# Nanobody substitutions against a Xylariales small secreted protein

The target was a small secreted protein from Xylariales, or possibly one domain of it.

Target sequence: MQFSTTFNAIMALALGSNAASINARQEPMVASINTYNTAECSDLPQNGIELLSESVGKCGSYEWELLGVMPYIFESNCTFTVYSGADCSGTSTDVDSFICAESGESYKLTC

Starting nanobody, numbered sequentially along the chain: QVQLQESGGGLVQAGGSLRLSCAASGNIDIIYVMGWYRQAPGKEREFVAAIISSGLTKYADSVKGRFTISRDNAKNTVYLQMNSLKPEDTAVYYCASLNFNYWGQGTQVTVSS

Computed backbone of the complex, before any changes:
């Protein structure tokens, strides 16, 4: 598979010193999370959250306002969990692919 | 960027079949999840079916057993095979990348009784 040049920074393989070499060997995407302005995921989704291998096991927080999430988990041995509090604290809820959940304040993908 | 173009809509009698296609173009390397949504007049857009790059599928309860989503990676195309159509299936059908910057224009499906 050929890499994409749409990395979030301008890169050119011909430059040889580009900071975007990770785009040419991007870590596998393990999950994609749709985010919603409603807790029921009833409206059109916003921009999503892409979870790469390096994100596994790390607590994530949301960078924009949202109320609902829907995960798409690409690896069968992984679980996506939302937490009511920050830093993966409070009540946790495991969410299967295609299932809408209230976003809480933080999340984690564990494999 | 990714562009999505639906085709295959039209008028069909109840009990009939249609096959919708959604062709993706542009930077298709980022298309991991594709889905179909539909919207009838005066109603909210609703989920119909989705497929993940691994082949895992999900269907709305109202279409299970009648609709089949499939994917042809060589053509970068997702299909919705719709069988046993009912007048209640009448809607504009939208293809979407489920990372949600990319929606198609929609294709009309009308099922007459």
């Amino acid at each position: 598979m050929q890499f994409s040049t749409t990395f979030n920074a301008i890169m050119a393989l011909a430059l040889g010193s580009n900071a975007a070499s990770i785009n040419a060997r991007q870590e596998p995407m393990v999950a994609s999370i749709n985010t919603y302005n409603t807790a029921e995921c009833s409206d059109l989704p916003q921009n999503g959250i892409e979870l790469l291998s390096e994100s596994v096991g790390k607590c994530g927080s949301y960078e924009w306002e949202l109320l609902g999430v829907m995960p798409y988990i690409f690896e069968s041995n992984c679980t996506f969990t939302v937490y009511s509090g920050a830093d993966c604290s409070g009540t946790s809820t495991d969410v299967d692919s295609f299932i809408c959940a209230e976003s809480g304040e933080s999340y984690k993908l564990t494999c | 960027q990714v562009q999505l173009q639906e085709s295959g809509g039209g008028l069909v009698q109840a009990g009939g079949s249609l096959r919708l296609s959604c062709a993706a173009s542009g930077n298709i390397d980022i298309i991991y999840v594709m889905g179909w949504y539909r919207q009838a007049p005066g109603k909210e857009r609703e989920f119909v079916a989705a497929i993940i790059s691994s082949g895992l599928t999900k269907y709305a309860d109202s279409v299970k057993g009648r609709f089949t989503i499939s994917r042809d990676n060589a053509k970068n195309t997702v299909y919705l095979q719709m069988n046993s159509l009912k007048p209640e299936d009448t809607a504009v059908y939208y293809c979407a990348s489920l990372n949600f910057n990319y929606w198609g224009q929609g294709t009309q499906v009308t099922v007459s009784s």

All structures and binding outcomes here were predicted by computation, and none was measured in an experiment.

## 1. N27K

N27K increased predicted affinity and gave a new lead. Neither asparagine nor lysine made a lasting target contact from this CDR1 position. Elsewhere, binder Lys58 gained a hydrogen bond to the backbone of target Phe98, but the contacts did not explain how the substitution brought this about.

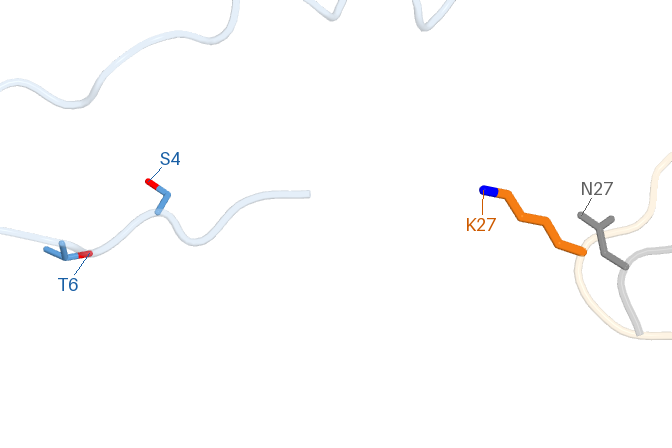
N27K with target Ser4 and Thr6, showing the old side chain in gray, the new one in orange and target residues in blue. The close-ups each come from a single predicted structure, whose polar contacts are dashed; the text follows the consensus of the predictions, so the two can differ.

## 2. I52V

I52V was predicted to be severely damaging and was discarded. In CDR2, Ile52 had nestled against target Tyr72, Phe74 and Phe98, whereas the valine variant had no reliable binding pose. Valine is only one carbon smaller, which suggested that this aromatic cluster needed the full reach of isoleucine.

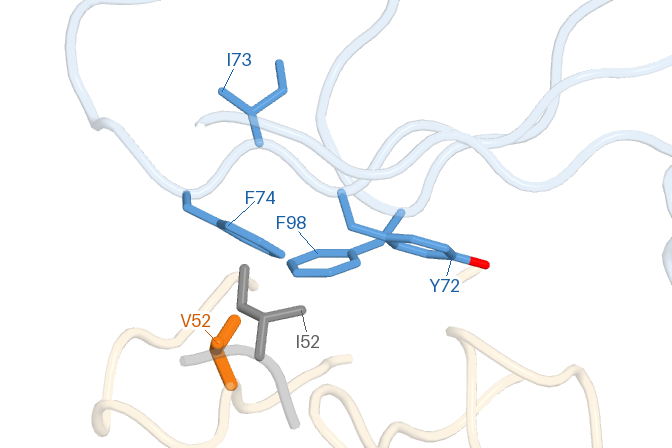
I52V with target Tyr72, Ile73, Phe74 and Phe98.

## 3. S53Y

With S53Y, predicted affinity decreased, and the current lead stood. Ser53 in CDR2 had only grazed target Phe74, and the variant could not be placed with confidence. There may have been too little room for a large ring.

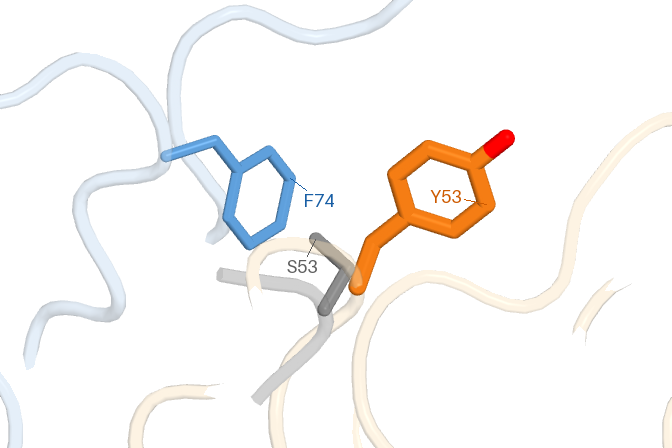
S53Y with target Phe74.

## 4. V33I

The predicted effect of V33I was negative, so valine stayed. Both side chains rested against target Tyr72 and Phe74 from CDR1. The unchanged contacts left the loss unexplained, although the extra carbon may have crowded an already snug fit.

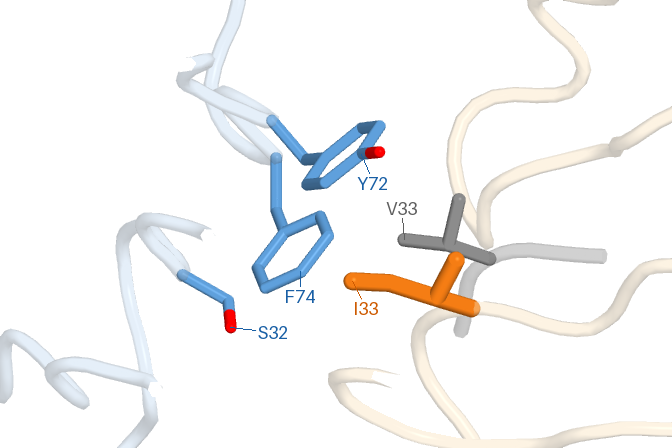
V33I with target Ser32, Tyr72 and Phe74.

## 5. L98D and N101Y

The variant carrying L98D and N101Y was predicted to bind more weakly and was dropped. In CDR3, Leu98 had brushed target Asn34 and Tyr72, and Asn101 had lightly touched target Asn47. No dependable pose remained afterward. Partly burying a charge beside an aromatic ring could have been costly, but the two effects could not be separated.

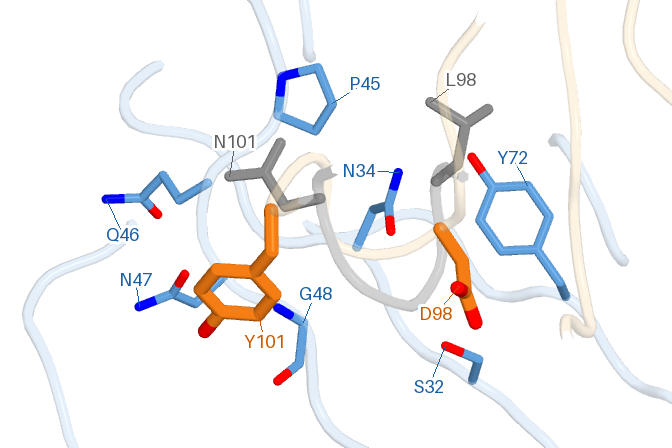
L98D and N101Y laid onto the earlier design's pose, with target residues including Asn34, Asn47 and Tyr72.

## 6. K58V

K58V lowered predicted affinity and was not kept. Lys58 in CDR2 had both leaned on target Phe98 and hydrogen-bonded to its backbone, while the variant's placement was uncertain. Valine lacks lysine's long chain and amino group, so it probably could not fill both roles.

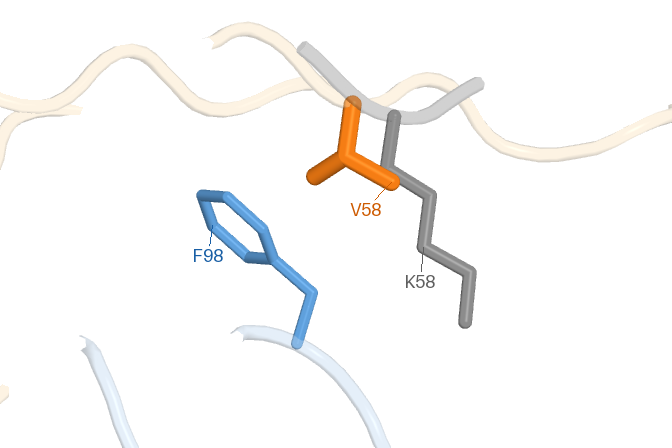
K58V with target Phe98.

## 7. Y32L and I52V

Together, Y32L and I52V were predicted to be damaging, leaving the current lead in place. Tyr32 in CDR1 had lain against target Met29 and Phe74, and binder Ile52 against the aromatic cluster. The variant had no convincing pose. Since I52V had already been unfavorable alone, the loss could not be assigned to leucine.

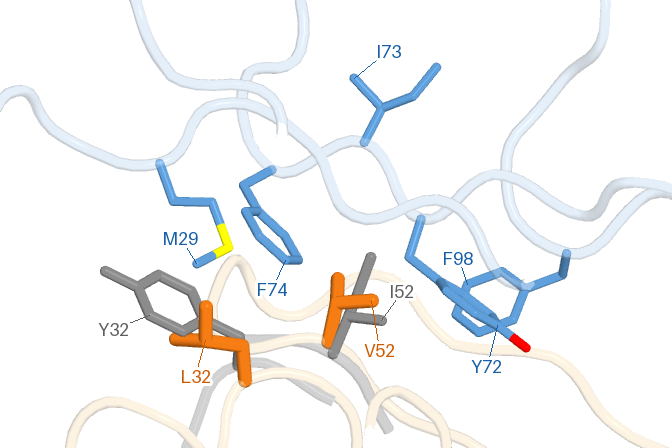
Y32L and I52V with target Met29, Tyr72, Ile73, Phe74 and Phe98.

## 8. N99V and F100Y

N99V with F100Y was predicted to be advantageous, and both were carried forward. In CDR3, Asn99 had only skimmed target Asn34 and Gly48, whereas Val99 settled against target Met29 as the pose shifted. Binder Phe100 had made no steady contact, and Tyr100 just reached target Met29 and Glu50. Nonpolar valine was a plausible match for methionine, but neither substitution was tried alone.

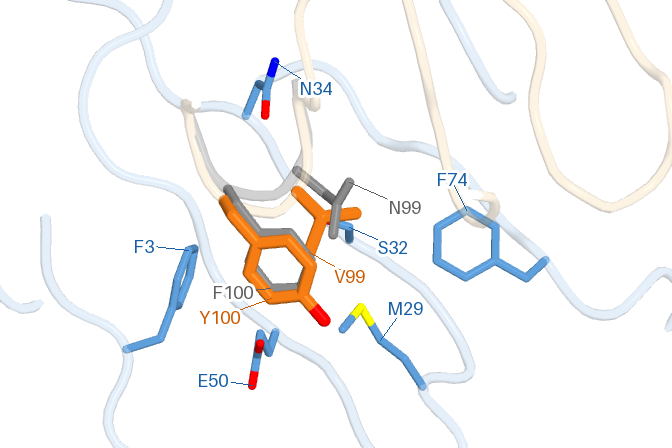
N99V and F100Y with target residues including Met29, Asn34 and Glu50.

## 9. Y32F and L98V

Predicted affinity fell sharply with Y32F and L98V, and neither was retained. Binder Tyr32 had contacted target Met29 and Phe74, and binder Leu98 had pressed against target Tyr72. With one hydroxyl removed and the other side chain shortened, the nanobody could not be positioned reliably. Either change might have been responsible.

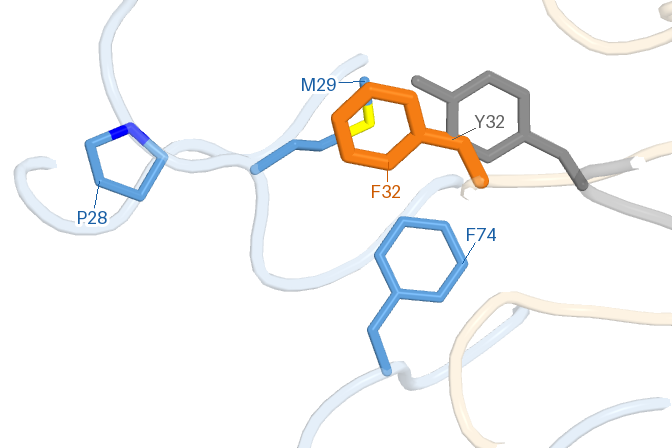
Y32F with target Pro28, Met29 and Phe74.

## 10. Y32E and L56S

Y32E and L56S had a strongly negative predicted effect and were set aside. They replaced the binder ring touching target Met29 and Phe74, along with the CDR2 leucine lying on target Phe98. No trustworthy pose emerged. Polar side chains probably suited these hydrophobic surfaces poorly, though each one's share was unknown.

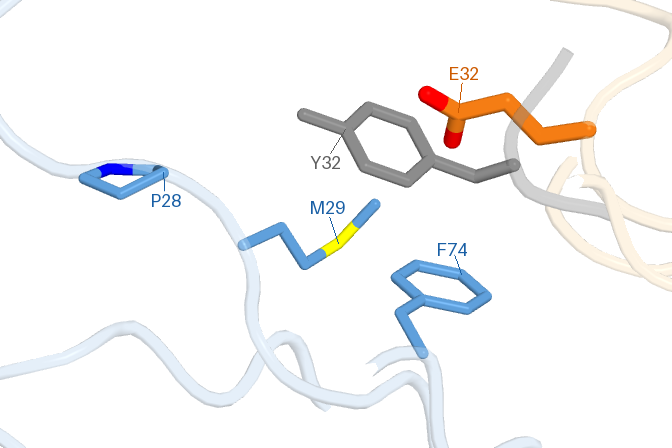
Y32E with target Pro28, Met29 and Phe74.

## 11. N101L

The N101L variant was predicted to bind more tightly and became the current lead. In CDR3, Asn101 had hydrogen-bonded to the backbone of target Gln46. Leucine instead lay along target Pro45, Gln46 and Asn47, and the backbone of binder Leu98 gained a hydrogen bond to target Asn34. The broader packing and new bond apparently outweighed the bond that was lost.

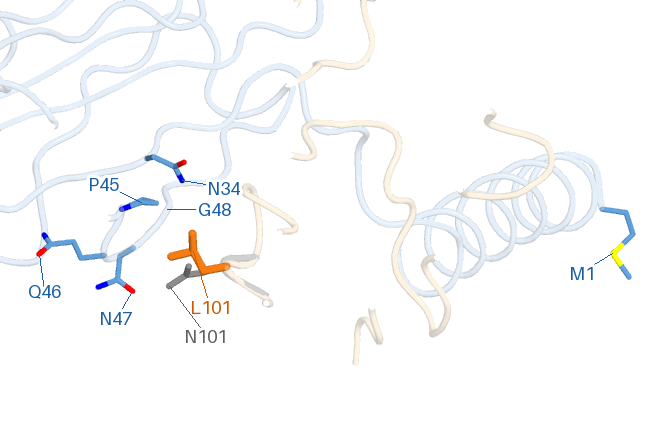
N101L with target residues including Asn34, Pro45, Gln46 and Asn47.

## 12. L98F

L98F greatly decreased predicted affinity, so leucine stayed. Phenylalanine preserved both the backbone hydrogen bond to target Asn34 and the packing against target Tyr72, while framework Trp103 gained contact with target Leu44. These contacts did not account for the loss, though the larger, rigid ring may have strained the fit.

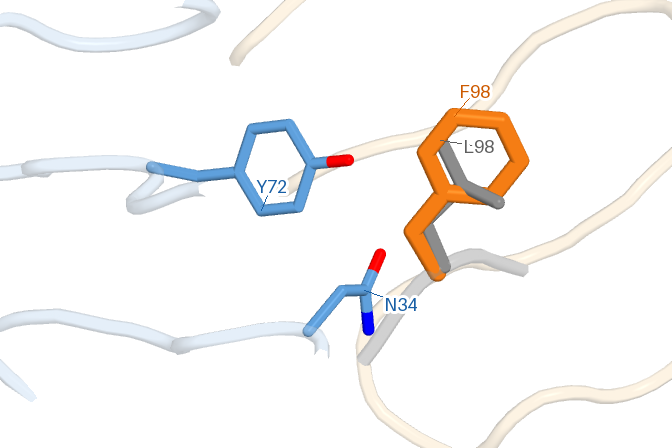
L98F with target Asn34 and Tyr72, the old binder laid onto the new pose.

## 13. L98P

L98P was predicted to be highly damaging and was rejected. Proline only grazed target Asn34, Pro45 and Tyr72, and the backbone hydrogen bond disappeared, consistent with proline's lack of an amide hydrogen. Binder Leu101 also lost target Gln46, although binder Val99 gained target Ser32. The missing bond and looser packing probably both mattered.

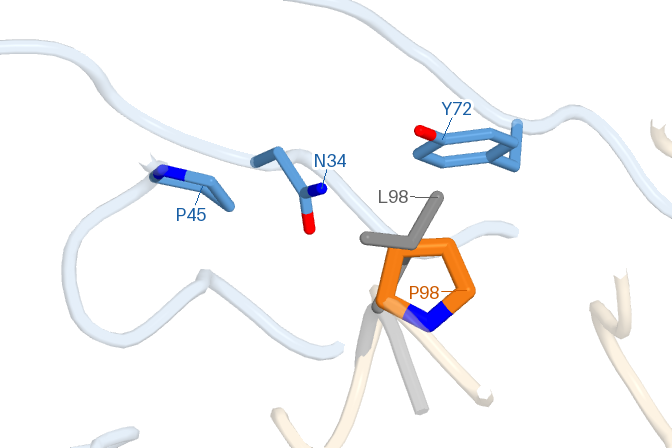
L98P with target Asn34, Pro45 and Tyr72.

## 14. L98F and Y100R

With L98F and Y100R, the nanobody was predicted to bind far more weakly, and the current lead held. Binder Arg100 formed a salt bridge with target Glu50, which tyrosine had merely brushed. Binder Phe98 sat against target Asn34 and Pro45, losing the backbone hydrogen bond and the packing on target Tyr72. Given step 12, L98F was the likelier cause, and arginine's own effect remained unknown.

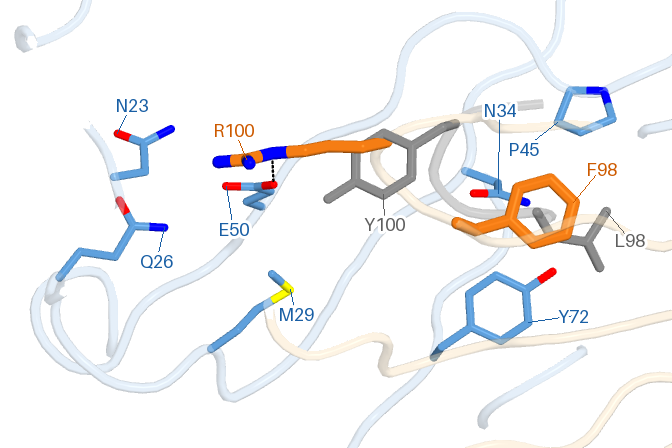
L98F and Y100R with target residues including Asn34, Pro45, Glu50 and Tyr72.

## 15. K58M and L101H

K58M plus L101H caused a large decrease in predicted affinity, and both were discarded. Binder Lys58 had rested on target Phe98, and binder Leu101 along target Pro45 to Asn47. The variant's pose was uncertain. Methionine lacks lysine's amino group and histidine is more polar than leucine, so either could have disturbed the interface.

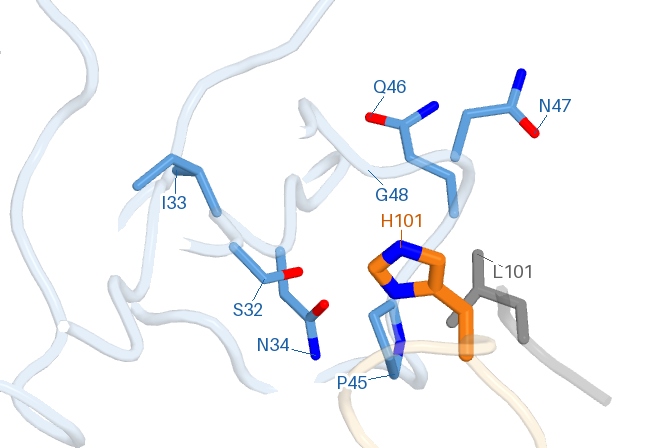
L101H with target residues including Pro45, Gln46 and Asn47.

## 16. Y32H

The predicted effect of Y32H was positive, and it was kept. In CDR1, histidine retained tyrosine's contact with target Phe74 but gave up target Met29, which binder Asp29 now touched. The smaller ring may have preserved aromatic packing while letting the loop settle differently.

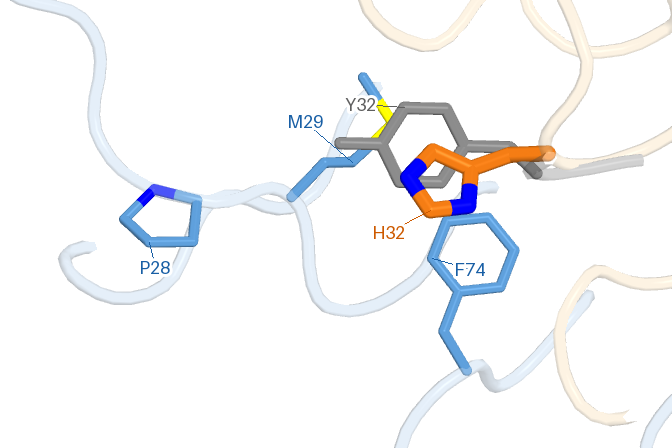
Y32H with target Pro28, Met29 and Phe74.

## The resulting design

The best design came from step 16 and carried N27K, Y32H, N99V, F100Y and N101L. It was predicted to bind far more tightly than the starting nanobody, with a confidently modelled interface.

Final sequence: QVQLQESGGGLVQAGGSLRLSCAASGKIDIIHVMGWYRQAPGKEREFVAAIISSGLTKYADSVKGRFTISRDNAKNTVYLQMNSLKPEDTAVYYCASLVYLYWGQGTQVTVSS

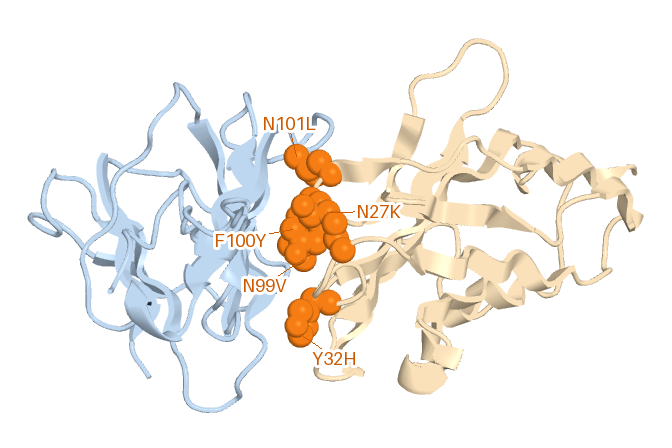
The whole final complex, with the target in pale blue, the binder in pale orange and side chains that differ from the start as orange spheres.

The predictions favored closely fitted nonpolar side chains against target Tyr72, Phe74 and Phe98. Binder Val33, Ala50, Ile52 and Leu56 covered this cluster, joined by a compact ring at His32 and by Lys58, which supplied both packing and a hydrogen bond.

In CDR3, they favored leucine at 98, its side chain on target Tyr72 and its backbone bonded to target Asn34, and leucine at 101 along target Pro45 to Asn47. Binder Val99 met target Met29, though its benefit was seen only together with binder Tyr100. Framework Tyr37 and Arg45 covered target Leu44.

The predictions disfavored enlarging binder positions 33 or 53, shortening 52 or 58 to valine, and placing phenylalanine or proline at 98. Every variant that replaced binder Leu98 fared worse, even one that gained a salt bridge.